# Nanobody recognition of Arp2/3 complex subunit 5

The target was actin-related protein 2/3 complex subunit 5 from Dimargaritaceae.

Target sequence: MAHRQIDVDILNNDRYIDEFEALSTQTPEEVEAQVQNKASTVRSALTRGNVQEALHLALENPPFGNRFASAQHLNGQLVMDVLSSTKTSDILSTVQALSQDEVDVLTKYIYHGLAHPATYNCGILLAWHEKVTEVGGLGTLVRMLTDNKALNA

Starting nanobody, numbered sequentially: QVQLVESGGGLVQAGGSLRLSCAASGRTDSIIVTGWFRQAPGKEREFVAAILSFDGSTYYADSVKGRFTISRDNAKNTVYLQMNSLKPEDTAVYYCAALSAETASGYSPLPFAYWGQGTQVTVSS

Structure prediction before any mutation:
């Protein structure tokens, strides 16, 4: 495991590049169009009242990568729309229906939003963070610190 | 970009106390979580404690609960680990890590972890 900032970019370069390299073969415009198509399916699920389906769709194939900030902002809004549409009493059961990978993706959006309170509703995010922590325990927090290595400077 | 520097390590007798510091510099306003990990020789790196920036919530590994306290001084951009009732098995290199919403490029909303170089803690019997 890479443990210092000097070592992060060197020790895991091939695996790190492979994850972002799949998205890097597409233009930012292509990735944004894919998220816009996802947006129609997410909003359709919300209109039908199926917040669990909407959340699975919003968390699928997240547009991570430095080149895709516009697509990532749009996908962050989709995730927030689902979180805002979910009754507080249903948050725990909705989180329990997620796979561990989906909980980890959701946690990334929650933490990103908590760091940008001018853009996102932190009251909603804190309510979800409580249930994500309850379901995922310390393991989710530890993975956030160990698996989300900095992209090299 | 965020840089982390640990300090406060050293040699201490069992039962003693030590306070580690993790000083952050750079774009520190984007830090979401700061935590401590440790690695003893021949062992895997293990989680010790963490503190969340937005509400001050703290989390501890079971092995240190009741003995270690993590805290934050926002004015100094520094996170502390107060280690009391130290045992020889606490001997390790202690690393500070911070999860930040800012990338090196400033574009991606994916949070990234930054790590310090570590500080040695040795607890003698």
């Amino acid at each position: 495991m890479a443990h210092r900032q000097i070592d992060v970019d060197i020790l895991n370069n091939d695996r790190y590049i492979d994850e972002f390299e799949a998205l890097s073969t597409q233009t930012p415009e292509e990735v944004e169009a894919q998220v816009q198509n996802k947006a129609s399916t997410v909003r359709s699920a919300l209109t039908r009242g199926n917040v669990q389906e909407a959340l699975h769709l919003a968390l699928e194939n997240p547009p991570f990568g430095n080149r895709f900030a516009s697509a990532q902002h749009l996908n962050g809004q989709l995730v927030m729309d689902v979180l805002s549409s979910t009754k507080t009493s249903d948050i725990l059961s909705t989180v329990q229906a997620l796979s561990q990978d989906e909980v980890d993706v959701l946690t990334k959006y929650i933490y990103h939003g908590l760091a940008h309170p001018a853009t996102y509703n932190c009251g909603i995010l804190l309510a979800w963070h409580e249930k994500v922590t309850e379901v995922g325990g310390l393991g989710t927090l530890v993975r956030m610190l160990t698996d989300n290595k900095a992209l090299n400077a | 970009q965020v840089q982390l520097v640990e300090s406060g390590g050293g040699l201490v007798q069992a039962g003693g106390s030590l306070r580690l510091s993790c000083a952050a510099s750079g774009r520190t306003d984007s830090i979401i979580v700061t935590g401590w990990f440790r690695q003893a020789p021949g062992k895997e790196r293990e989680f010790v404690a963490a503190i969340l920036s937005f509400d001050g919530s703290t989390y501890y590994a079971d092995s240190v609960k009741g003995r270690f306290t993590i805290s934050r001084d926002n004015a100094k951009n520094t996170v502390y680990l107060q280690m009391n009732s130290l045992k020889p098995e606490d001997t390790a290199v202690y690393y500070c890590a911070a999860l930040s919403a800012e990338t090196a490029s400033g574009y991606s909303p994916l949070p990234f972890a930054y790590w310090g170089q570590g500080t040695q803690v040795t607890v003698s019997s």

All structures and effects described here were computed, and none was measured experimentally.

## The three CDR loops

The first mutant combined p.Ile32Met in CDR1 with p.Asp55Phe in CDR2. Ile32 had rested on target Tyr111 and Ala115, while Asp55 grazed target Leu126. Predicted binding was greatly reduced, and the starting nanobody remained the working design. No reliable pose emerged; a more flexible side chain at 32 or an exposed ring at 55 may have been responsible.

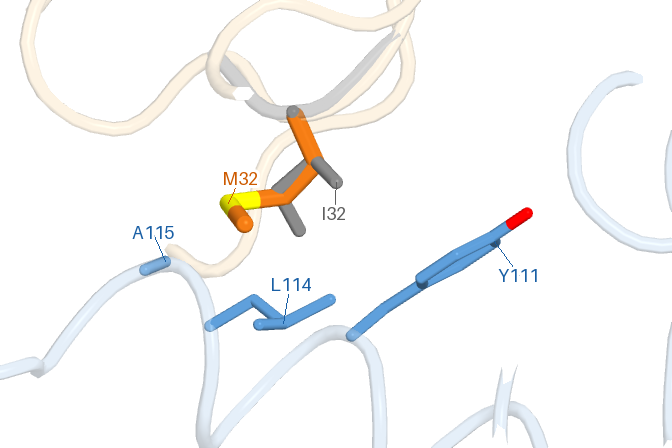
The p.Ile32Met swap, laid onto the earlier pose, with the old side chain gray, the new one orange, and target Tyr111, Leu114 and Ala115 blue. Here and below, any dashes link polar atoms that lie close in one sampled model; only those that persist from model to model count as bonds in the text.

In CDR3, p.Ala113Trp accompanied p.Tyr114Gln. Ala113 had touched target Leu145 and formed backbone hydrogen bonds with target Asn148 and Ala150; binder Tyr114 also met that alanine. This mutant was a far poorer predicted binder. It could not be placed confidently, perhaps because the bulky indole disrupted the backbone pairing.

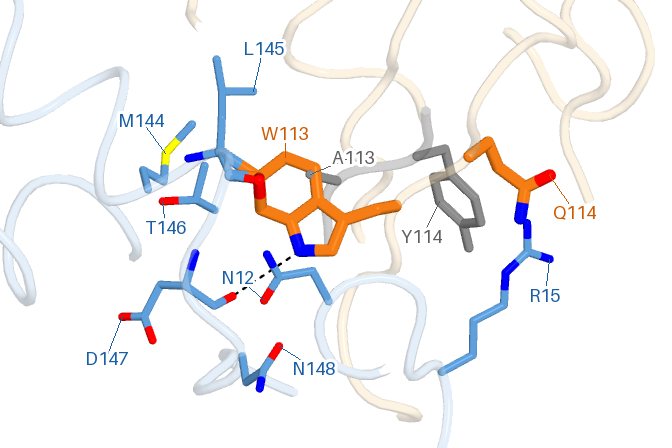
The p.Ala113Trp and p.Tyr114Gln swaps with target Leu145 and Asn148.

The next mutant carried p.Ile32Leu and, in CDR2, p.Leu52Phe. Ile32 had contacted target Tyr111 and Ala115, and Leu52 had brushed target Tyr111, His129 and Leu141. The pair underperformed in silico. Leu32 kept both partners and Phe52 packed against all three of its neighbors, but binder Val33 and Phe54 lost target Tyr111. The added ring may have displaced existing packing.

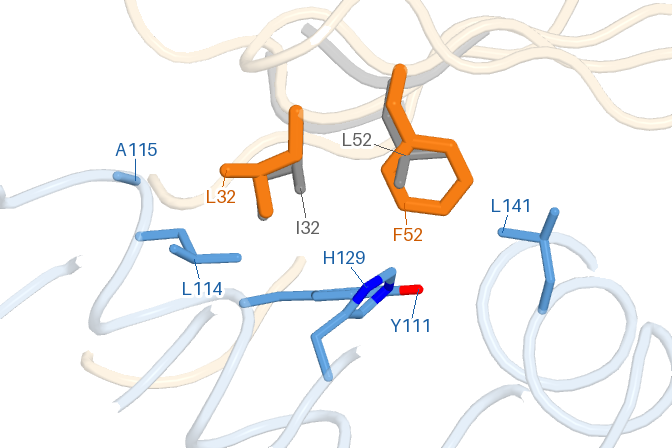
The p.Ile32Leu and p.Leu52Phe swaps with target Tyr111, Ala115, His129 and Leu141.

Two CDR3 tyrosines were exchanged in p.Tyr107Glu and p.Tyr114Ser. They had lain against target Ala69 and Ala150, respectively. Predicted binding was essentially unchanged, and neither swap was kept. Glu107 only skimmed target Ala69 and Gln72, and Ser114 had no steady partner, suggesting that both ring-to-alanine contacts had contributed little.

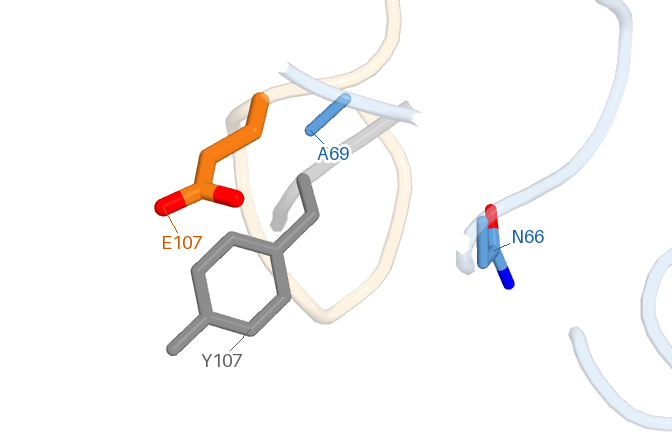
The p.Tyr107Glu swap with target Asn66 and Ala69.

Also in CDR3, p.Ala97Met was paired with p.Pro109Asn. Ala97 had grazed target Leu145, while Pro109 sat against target Gln72 and His112, its backbone hydrogen-bonded to the histidine. The swaps were computed to be highly unfavorable. No dependable pose remained; losing proline's rigidity may have loosened the loop, or methionine may have crowded its base.

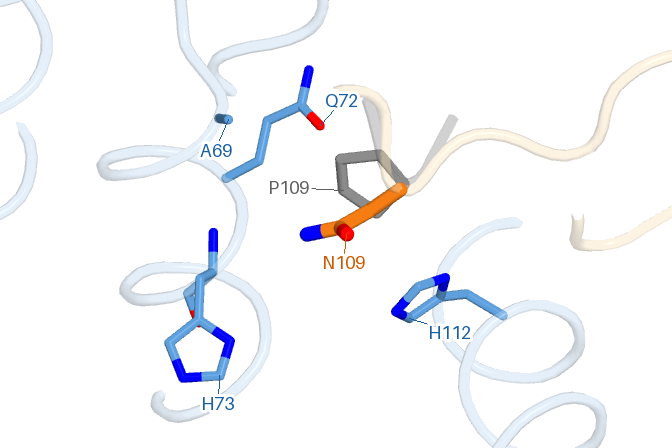
The p.Pro109Asn swap with target Gln72 and His112.

## The helical face around target Tyr111 and Leu141

Within CDR2, p.Leu52His joined p.Phe54Asp. Leu52 had lightly touched target Tyr111, His129 and Leu141, whereas Phe54 nestled among target Tyr111, Leu114, Leu126 and His129. The combination was predicted to diminish binding sharply. No convincing complex formed, plausibly because burying a carboxylate among largely nonpolar groups is costly, although His52 could have contributed.

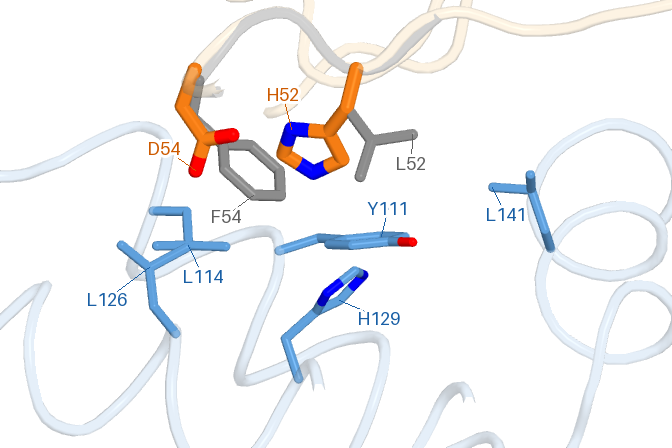
The p.Phe54Asp and p.Leu52His swaps, laid onto the earlier pose, with target Tyr111, Leu114, Leu126 and His129.

Another mutant united p.Tyr59Asp in CDR2 with p.Ala113Met. Tyr59 had covered target Thr133, Leu138 and Leu141, and Ala113 had met target Leu145, Asn148 and Ala150. This was a much poorer predicted binder. Its pose was uncertain. Replacing a ring with a charge beside two leucines was a likely liability, though inseparable from the effect of Met113.

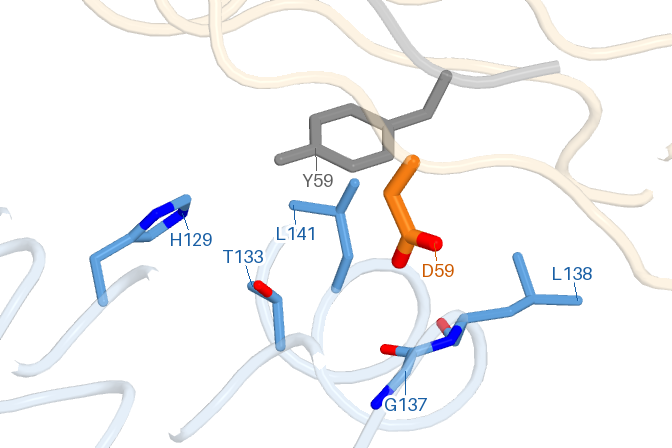
The p.Tyr59Asp swap with target Thr133, Leu138 and Leu141.

CDR1 received larger side chains through p.Ile32Trp and p.Val33Leu. Ile32 had adjoined target Tyr111 and Ala115, and Val33 had touched target Tyr111, Leu141 and Leu145. Predicted binding was reduced. The nanobody shifted, Trp32 scarcely reached its neighbors, and both Leu33 and binder Leu99 lost target Tyr111. The extra volume apparently fitted poorly.

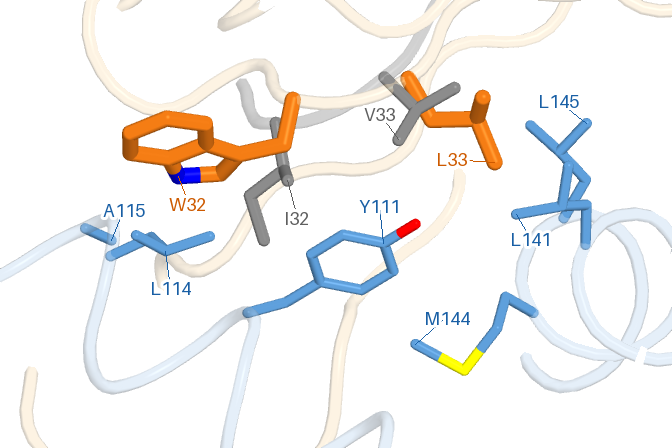
The p.Val33Leu and p.Ile32Trp swaps with target Tyr111, Ala115, Leu141 and Leu145.

## The surface around target Asn66, Lys108 and His116

The CDR3 swaps p.Ala104Tyr and p.Pro111Trp came next. Ala104 had lacked a steady contact, and Pro111 had leaned on target Lys108. Together they were computed to be unfavorable. Tyr104 reached target Ala69, and Trp111 added target His112 and Leu151, but the pose moved. Binder Leu99, Leu110 and Ala113 lost target Tyr111, Phe64 and Leu145, respectively, which probably outweighed the gains.

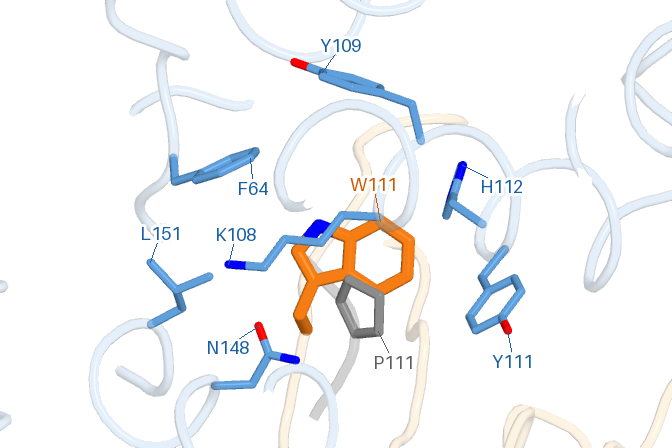
The p.Pro111Trp swap with target Lys108, His112 and Leu151.

A further mutant coupled p.Phe54Lys with p.Thr103Ile in CDR3. Phe54 had engaged target Tyr111, Leu114, Leu126 and His129, while Thr103 brushed target Asn66. It underperformed severely in silico. In a shifted pose, Ile103 met target His116; Lys54 kept both leucines and gained target Cys122 but lost the tyrosine and histidine. Like aspartate, lysine seemed a poor substitute for an uncharged ring.

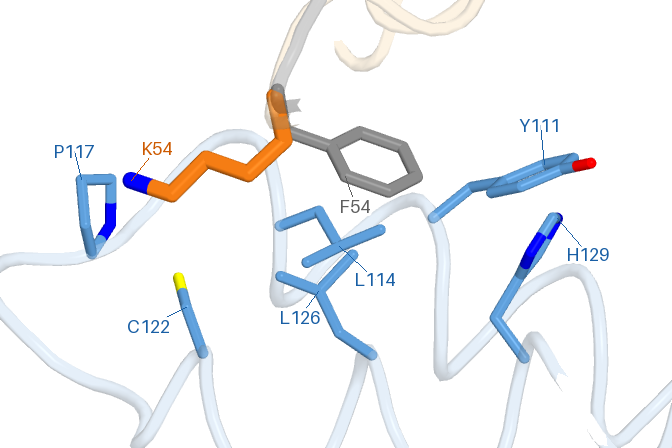
The p.Phe54Lys swap with target Tyr111, Leu114, Cys122, Leu126 and His129.

With p.Ala104Trp and p.Tyr114Thr, one swap replaced a residue without steady contacts and the other a tyrosine resting on target Ala150. The result was a poorer predicted binder. Trp104 settled against target Asn66, Thr114 found no lasting partner, and the pose changed. Since an earlier mutant had tolerated losing binder Tyr114, tryptophan was the likelier cause.

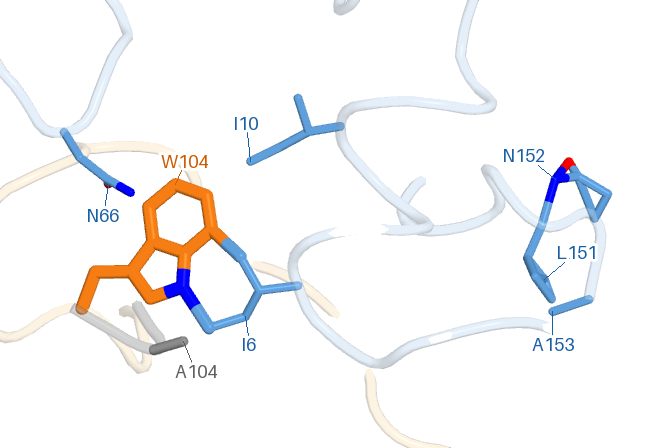
The p.Ala104Trp swap with target Ile6, Ile10, Asn66 and Leu151.

## CDR3 and the target's terminal segments

Next, p.Ala104Arg was combined with p.Phe112Leu. Ala104 had no regular partner, whereas Phe112 had spanned target Lys149, Ala150 and Leu151. Predicted binding was improved, and this mutant became the working design. Arg104 merely grazed target Asn66, Leu112 retained only target Ala150, and binder framework Trp115 gained target Lys149. These contacts did not readily explain the gain, and neither swap could be credited alone.

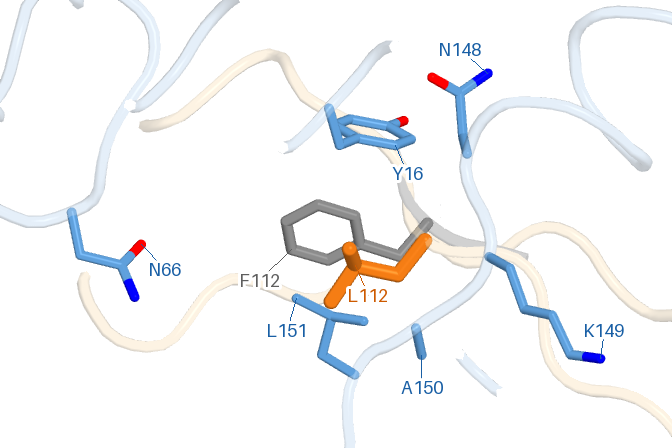
The p.Phe112Leu swap with target Lys149, Ala150 and Leu151.

Onto that background came p.Ala98Leu and p.Ala113Leu. Ala98 had skimmed target Leu145; Ala113 had packed against it and paired with the backbone of target Asn148 and Ala150. The mutant outperformed the working design in silico and replaced it. Leu98 made no steady target contact, while Leu113 touched target Asn148 and hydrogen-bonded through its backbone to target Asn13. Binder Leu99 exchanged target Tyr111 for Leu145, and binder Tyr107 gained target Gln72. CDR3 may have resettled more favorably. Enlarging position 113 was thus possible, so the earlier tryptophan and methionine results probably reflected shape, background or companion swaps.

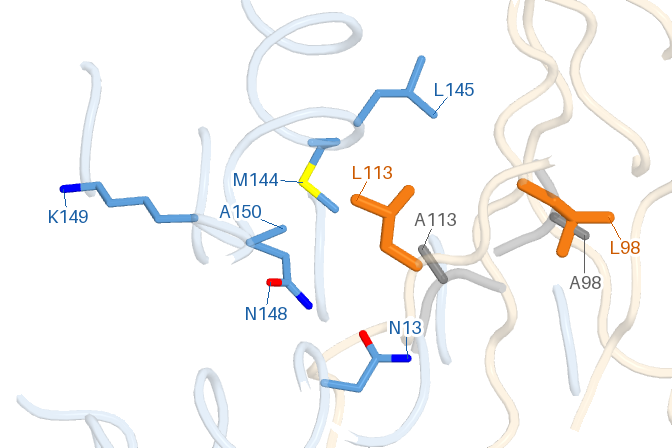
The p.Ala113Leu and p.Ala98Leu swaps with target Asn13, Leu145 and Asn148.

## The loops around target Tyr111 and His112

The following mutant contained p.Val33Ile and p.Arg104Leu. Val33 had contacted target Tyr111, Leu141 and Leu145, and Arg104 had just reached target Asn66. The swaps were predicted to diminish binding and were not retained. Ile33 kept the same partners and Leu104 lay against the asparagine, but binder Leu99 lost target Leu145. Crowding at 33 or a nonpolar group at a polar edge could have accounted for the decline.

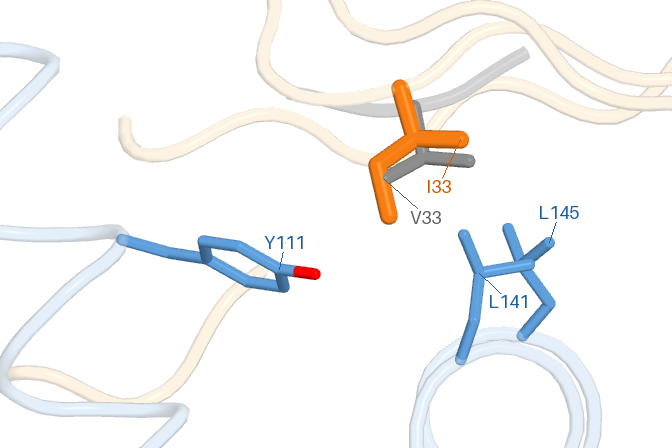
The p.Val33Ile swap with target Tyr111, Leu141 and Leu145.

In another pairing, p.Ser30Arg in CDR1 accompanied p.Pro109Ser. Ser30 had no stable contact, while Pro109 by now sat among target Phe64, Lys108, Tyr109 and His112. Predicted binding was strongly reduced. As with asparagine at binder position 109, no reliable pose resulted, hinting that proline supplied both loop shape and nonpolar packing.

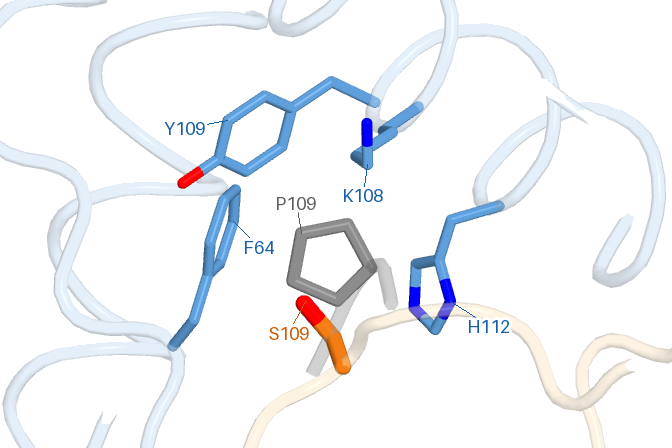
The p.Pro109Ser swap, laid onto the earlier pose, with target Phe64, Lys108, Tyr109 and His112.

The swaps p.Leu52Ala and p.Ser108Gln spanned CDR2 and CDR3. Leu52 had grazed target Tyr111, His129 and Leu141, and the Ser108 backbone had hydrogen-bonded to target Gln72 and His112. This pair was computed to be very unfavorable. The complex could not be modelled confidently; alanine may have left CDR2 unsupported, or glutamine may have obstructed the close backbone approach.

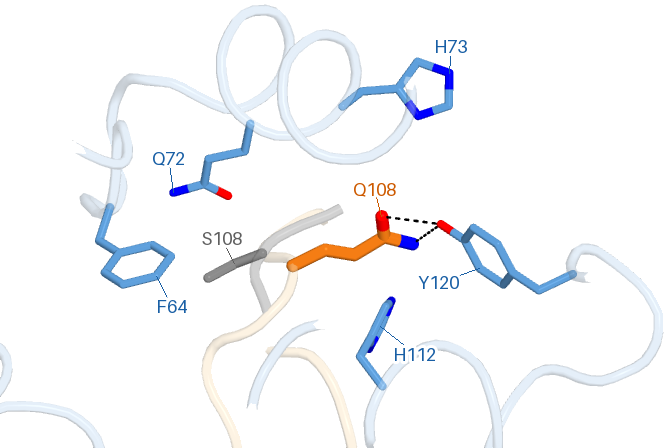
The p.Ser108Gln swap with target Gln72 and His112.

## The whole interface

The best design carried p.Ala98Leu, p.Ala104Arg, p.Phe112Leu and p.Ala113Leu. It was a far better predicted binder than the starting nanobody, with a confidently modelled interface.

Final sequence: QVQLVESGGGLVQAGGSLRLSCAASGRTDSIIVTGWFRQAPGKEREFVAAILSFDGSTYYADSVKGRFTISRDNAKNTVYLQMNSLKPEDTAVYYCALLSAETRSGYSPLPLLYWGQGTQVTVSS

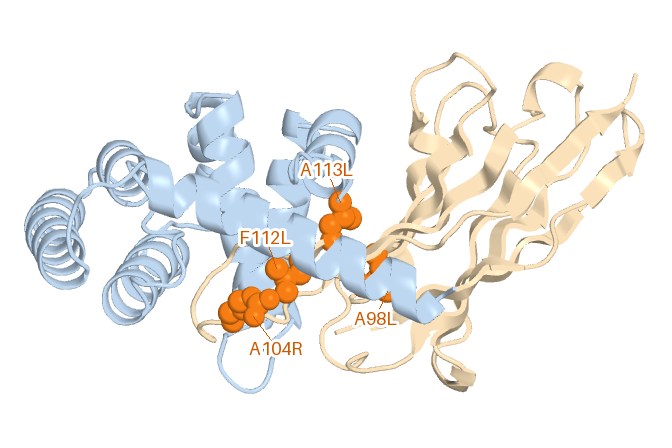
The final complex, with the target pale blue, the binder pale orange and side chains differing from the start as orange spheres.

The predictions favored a closely fitted hydrophobic cover for the target helices bearing Tyr111, Leu126, Leu141 and Leu145. The binder supplied branched Ile32, Val33 and Leu99, aromatic Phe54 and Tyr59, and framework Phe37 and Phe47, with Leu52 alongside.

In CDR3, they favored small Ser108 for backbone hydrogen bonding and nonpolar Pro109, Leu110 and Pro111 against the target patch around Phe64, Lys108 and His112. Binder Leu112 and Leu113 met target Asn13, accompanied by leucine at 98 and arginine at the peripheral position 104.

Because swaps always came in pairs, individual preferences remained inferences. On that basis, the predictions argued against charge at binder positions 54 and 59, extra bulk at 32 and 33, large hydrophobic groups at 104, and replacement of Leu52, Ser108 or either CDR3 proline.